User: The target is a peptidase inhibitor family I36 protein from Streptomyces.

Target sequence: MRFKTASALLAATAAVATTLGVATPASAGPMTGLYLGEHQGLGGNVWFFLGDTPNVRGAEDRASSVRNESGSAWILFEHKNYGGRAYCSPPYSWFNDLHVSWIGFGDKISSVKPMADCAGYPSL

Starting minibinder: MDVNKIKKRVFEEAEKNGIPEEFWLDAFHVTMALAVGASADVDEVMPKASEEDKEKIRKIIKKVLKQNAAD

Modelled complex:
Amino acid sequence: MRFKTASALLAATAAVATTLGVATPASAGPMTGLYLGEHQGLGGNVWFFLGDTPNVRGAEDRASSVRNESGSAWILFEHKNYGGRAYCSPPYSWFNDLHVSWIGFGDKISSVKPMADCAGYPSL
Amino acid sequence: MDVNKIKKRVFEEAEKNGIPEEFWLDAFHVTMALAVGASADVDEVMPKASEEDKEKIRKIIKKVLKQNAAD
């Protein structure tokens, strides 16, 4: 498993982190999960997800950055229950500022789910 | 598990120990990986850190994991 260096920003949040201590798969499957950050570069509050999340609850309409620390793609949806516009966060990728004009997805995310690949959704 | 508490503890310990800020988020991610039962290796995650800083980071990670387990 490999983590890339990213800009450090500070935060606090109530994220749904499962207590699963999910056993490490022998392969590049989901090693940890998806992070959403309130500010750029996982700054501010941070939320963490391990699986299908039809409602990101405290993160709803607050995420400005994304970091996928898993071997799965994650689809990030504008509406709850996987609706509306969506972007893909490819495996082991990050996007430091969702507010950039060519993305325009800052403060929009309401549901997230892992998938085997981006499935035709536009990548961040 | 409280992800923000882990982040805060890692950052506070890293600052206290003079760890260059560019490694703080990586240290947090290694801590999170270990907390959820995944494997992570400081040498692989932050190869540009000095050996002195890596050793300090390993101690920080261990300390924060103990704190998290005690909560």

Reply: All structures and outcomes here are computed predictions, with nothing measured in a lab.

User: What do the binder edits M32L and V36S do?

Reply: In helix 2, M32 rests against target Y35 and F48, and V36 against target T32. This mutant is a far poorer predicted binder, with no reliable pose. Leucine may fit the aromatic rings less well than flexible methionine, or serine may offer too little nonpolar surface.

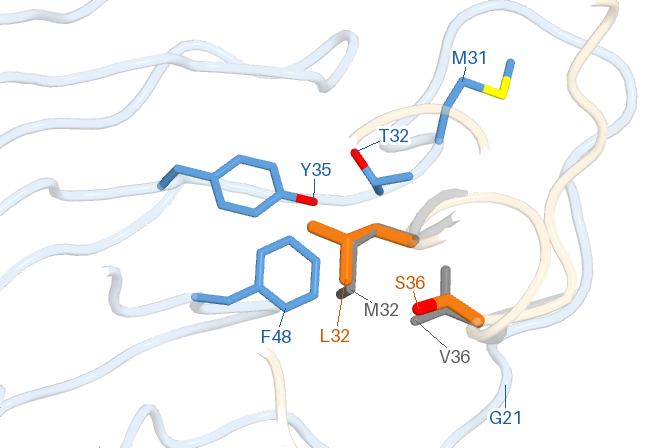
M32L and V36S are overlaid on the parent pose, with old side chains gray, new ones orange, and target residues including T32, Y35 and F48 blue. In every panel, a dashed line is a polar contact in that particular model; the text follows the consensus of the predictions, so the two can differ.

User: What about F28Y with A33T?

Reply: Also in helix 2, F28 meets target Y35, while A33 grazes target T32. The pair ranks far lower and cannot be placed with confidence. Either enlarged side chain might crowd the interface.

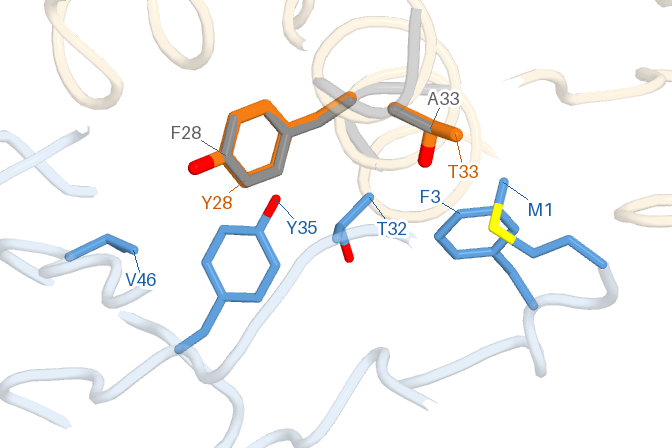
F28Y and A33T are overlaid on the parent pose near target T32, Y35 and V46.

User: And D26V with S39W?

Reply: D26 in helix 2 lightly touches target K4 and R67, and loop residue S39 has no lasting partner. The edits are predicted to diminish binding, leaving the pose uncertain. Losing a negative charge near basic residues could matter, as could tryptophan's bulk.

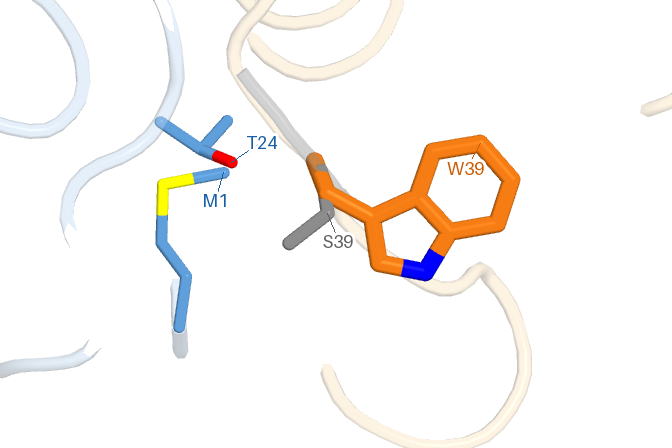
S39W is superimposed on the parent pose with target M1 and T24.

User: How do H29L and S39T fare?

Reply: H29 in helix 2 lies against target Y35 and R67, while S39 lacks a consistent contact. This mutant is a far better predicted binder and becomes the parent sequence. In a shifted pose, L29 keeps both partners and adds target E69, and binder N4 gains contact with target N45. Leucine may suit the ring and the carbon stems of the charged side chains. T39 finds no regular partner, which points toward H29L, though neither edit is isolated.

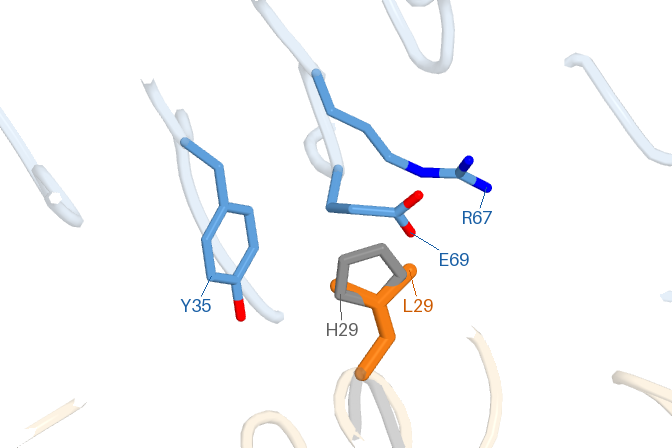
H29L appears beside target Y35, R67 and E69, with the old binder overlaid on the new pose.

User: What happens with K7E and L25S?

Reply: K7 in helix 1 hydrogen-bonds to the backbone of target L42 and G44 and leans on target V46. L25 in helix 2 touches target L42. The mutant is much less likely to bind, by the model, and has no dependable pose. Glutamate cannot donate hydrogen bonds as lysine does, and serine offers little packing, so either could be responsible.

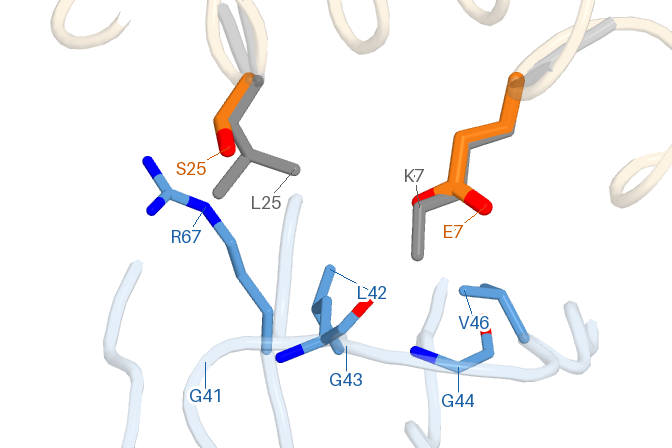
K7E and L25S are overlaid on the parent pose near target L42, G44 and V46.

User: And K7F with T39M?

Reply: These replace the lysine bonded to the target backbone and a loop threonine with no settled contact. The result ranks far lower, without a trustworthy placement. Phenylalanine's inability to make those bonds is a plausible cause.

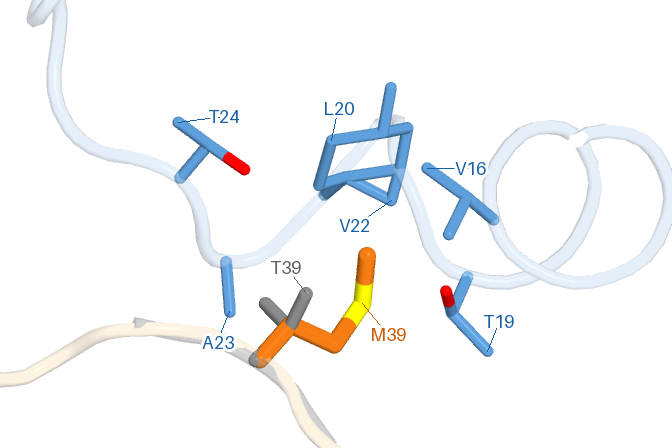
T39M is superimposed on the parent pose near target T19, L20, A23 and T24.

User: What about K7A with A38V?

Reply: K7 engages target L42, G44 and V46, and loop residue A38 touches target M31. The combination is computed to be strongly unfavorable, and no clear pose emerges. Alanine probably forfeits lysine's reach and bonding, though valine may contribute.

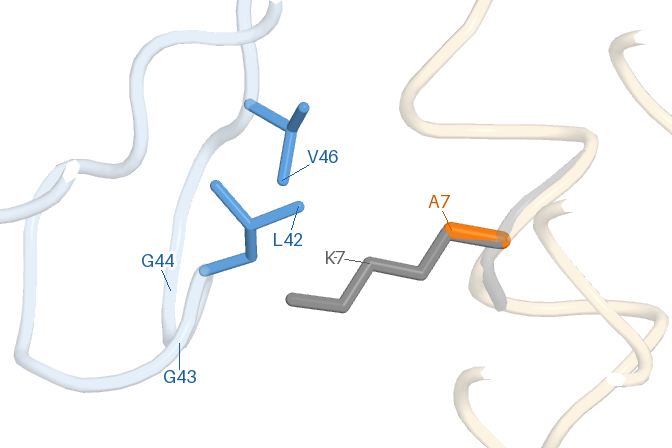
K7A is overlaid on the parent pose beside target L42, G43, G44 and V46.

User: How about V3Q with K7N?

Reply: Both helix 1 residues contact target V46, with K7 also bonding to the nearby target loop. Predicted binding falls sharply, and the pose is unresolved. Asparagine can donate hydrogen bonds but may be too short, while glutamine puts a polar group at a nonpolar contact.

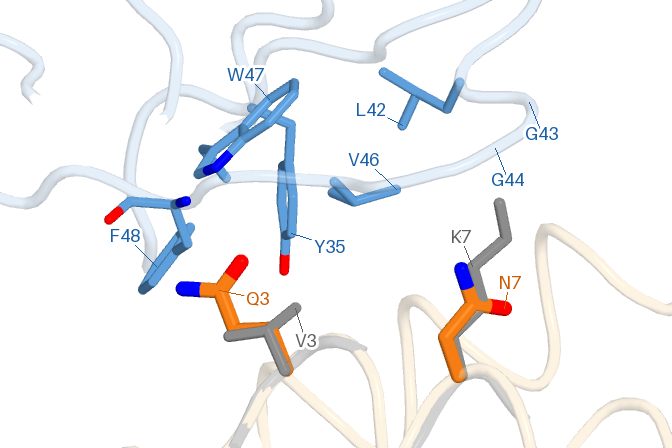
V3Q and K7N are superimposed on the parent pose near target L42, G44, V46 and F48.

User: What do A38S and N68Q do?

Reply: A38 sits against target M31, and N68 in helix 3 has no regular partner. The mutant ranks higher, so both edits join the parent sequence. The pose shifts, with S38 hydrogen-bonding to the backbone of target P30 and touching target T32, while binder A33 meets target M31. Q68 remains unengaged, so the new hydrogen bond is a plausible but unproven explanation.

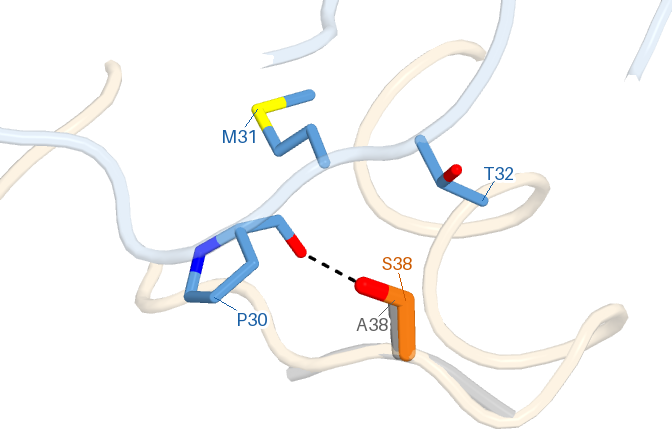
A38S appears with target P30, M31 and T32, with the old binder overlaid on the new pose.

User: And F28Y with E44Q?

Reply: F28 now contacts target Y35 and V46, while loop residue E44 skims target A26 through G29. Predicted binding is about the same, and the parent sequence stays. Y28 retains only target Y35, and Q44 brushes target S27. Binder S38 gains target M31, but it and binder T39 lose their hydrogen bonds to target P30, so those bonds seem dispensable here. Tyrosine's tolerance hints that A33T drives the earlier drop, although the background differs.

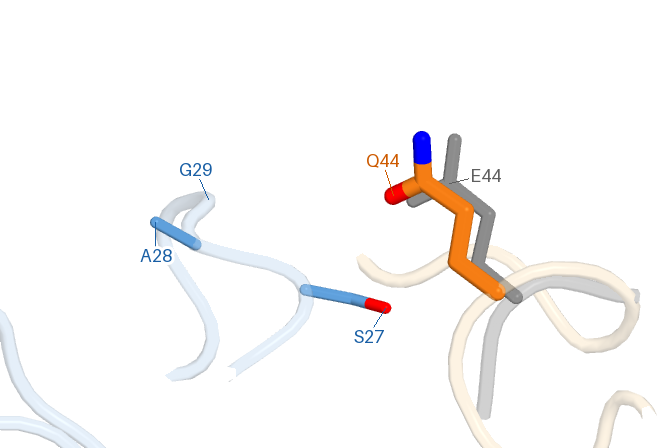
E44Q is shown with target S27, A28 and G29.

User: What about M1L with V36I?

Reply: The binder's M1 has no persistent contact, and V36 now rests on target F48. The mutant ranks about level and is not carried forward. I36 reaches target T32 as well as F48, L1 stays free, and binder T39 loses its backbone bond to target P30. There appears to be room for isoleucine.

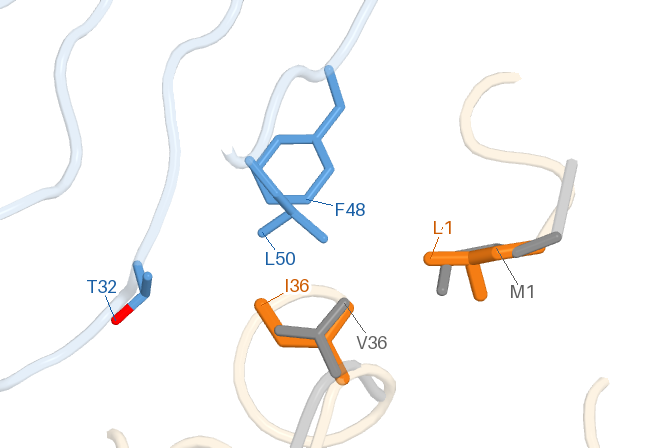
M1L and V36I are shown with target T32, F48 and L50.

User: And V36I with E52K?

Reply: V36 touches target F48, while E52 in helix 3 has no stable partner. The pair is computed to be roughly neutral, leaving the parent sequence unchanged. I36 again spans target T32 and F48, and K52 stays unengaged. The extra packing brings no evident benefit.

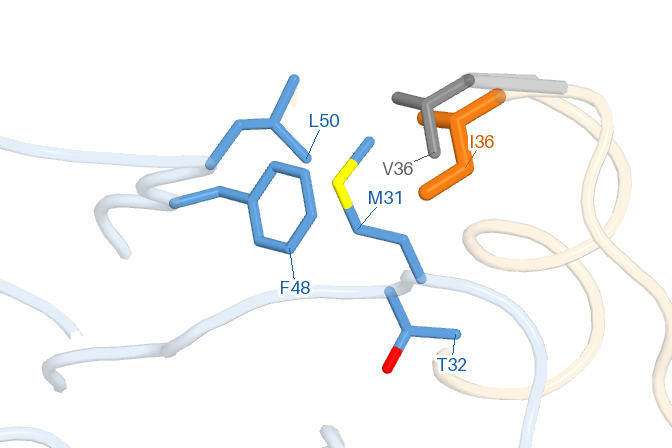
V36I is shown among target M31, T32, F48 and L50.

User: How do L29E and E44K fare?

Reply: L29 lies against target Y35, R67 and E69, and E44 skims target A26 through G29. This mutant is far less likely to bind, by the model, and lacks a reliable pose. Glutamate may be costly to bury beside target E69 despite the nearby arginine, though E44K could also matter.

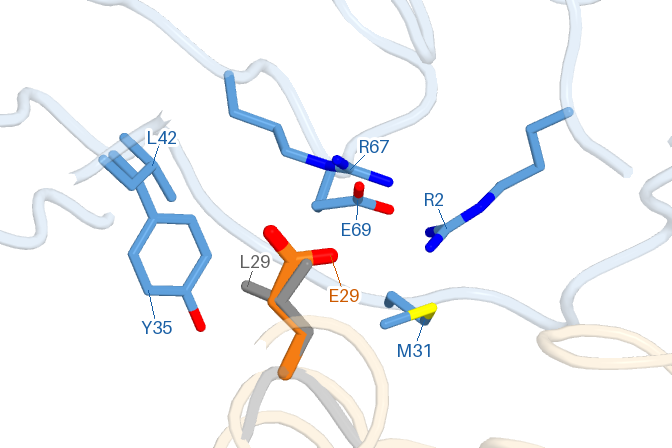
L29E is overlaid on the parent pose near target Y35, R67 and E69.

User: What happens with L25N and K48G?

Reply: L25 contacts target L42, and loop residue K48 has no lasting partner. The mutant is a poorer predicted binder. N25 trades that packing for a hydrogen bond to the backbone of target G41, while G48 remains free. The nonpolar contact may be worth more than the bond, or glycine may loosen the binder's loop.

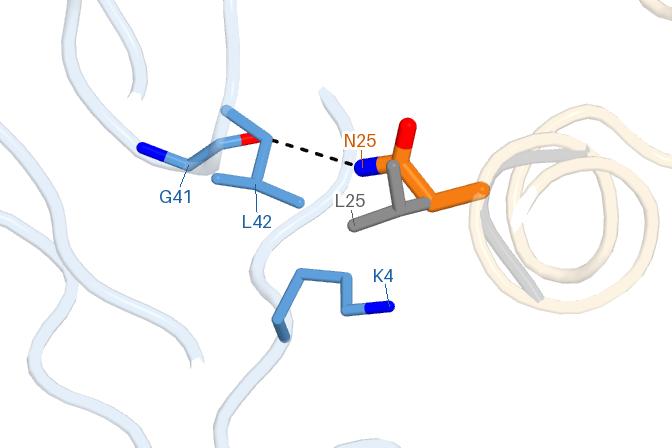
L25N appears with target K4, G41 and L42, with the old binder overlaid on the new pose.

User: What about N4W with P47L?

Reply: N4 in helix 1 touches target N45 and hydrogen-bonds to the backbone of target V46. Loop residue P47 grazes target M1. The edits are predicted to diminish binding greatly. W4 lies on target G44 and N45 without that bond, and L47 has no consistent contact. Binder V3 gains target F48, while binder T39 loses its bond to target P30. Added packing apparently cannot replace asparagine's bond, though removing proline may also disturb the loop.

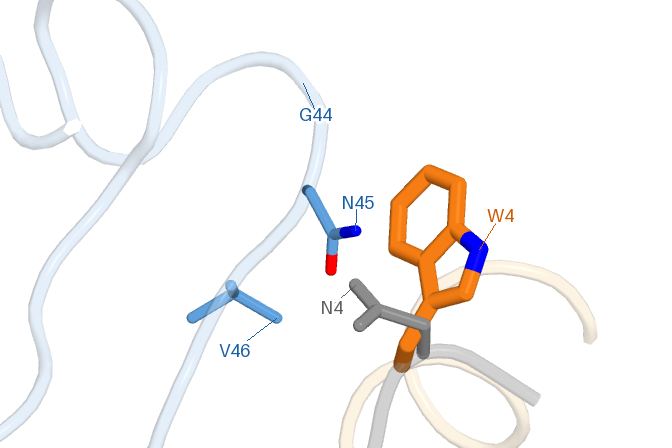
N4W is shown beside target G44, N45 and V46.

User: And V3I with K7V?

Reply: V3 and K7 both meet target V46, and K7 bonds to the backbone of target L42 and G44. The mutant ranks far lower, with no convincing placement. Valine presumably loses those bonds, though an effect of V3I cannot be excluded.

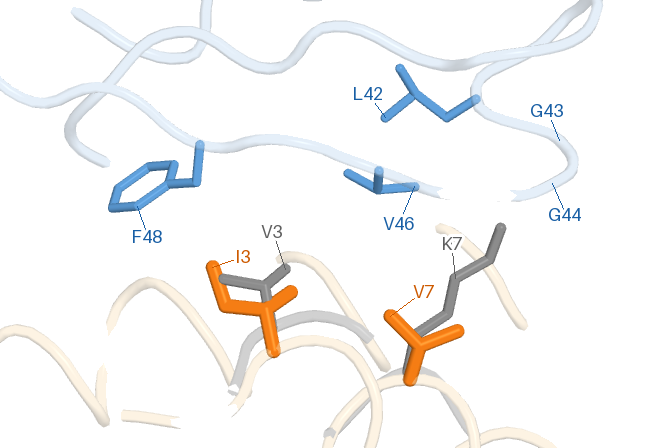
V3I and K7V are overlaid on the parent pose near target L42, G44, V46 and F48.

User: Which design ranks highest, and what does this target want?

Reply: The best carries H29L, A38S, S39T and N68Q. It is a far better predicted binder than the start, with a confidently modelled interface.

Final sequence: MDVNKIKKRVFEEAEKNGIPEEFWLDAFLVTMALAVGSTADVDEVMPKASEEDKEKIRKIIKKVLKQQAAD

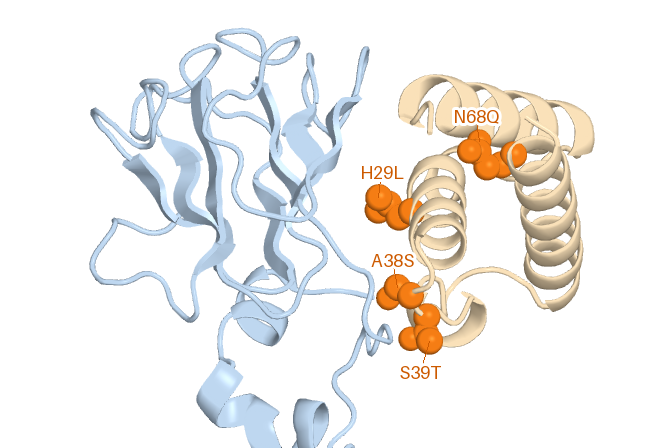
The final complex shows the target in pale blue and the binder in pale orange, with side chains changed from the start as orange spheres.

The predictions favor hydrogen bonds from helix 1 to the target backbone, with N4 reaching target V46 and the long K7 reaching target L42 and G44. Every mutant replacing either ranks far lower, though each carries a second edit.

Along helix 2, they favor nonpolar side chains: L25 on target L42, and F28, L29, M32 and V36 across the patch around target Y35 and F48. Tyrosine at binder position 28 and isoleucine at 36 appear tolerated. An acidic residue seems to suit position 26, where D26 forms salt bridges with target R2 and R67 in the final model. Small binder residues A33, S38, T39 and A40 fit against the target loop from P30 to T32.

Because the edits come in pairs, what to avoid is inferred: shortening K7 or removing its amine, placing bulk at binder position 4, and putting polar or charged side chains at binder positions 25, 29 or 36.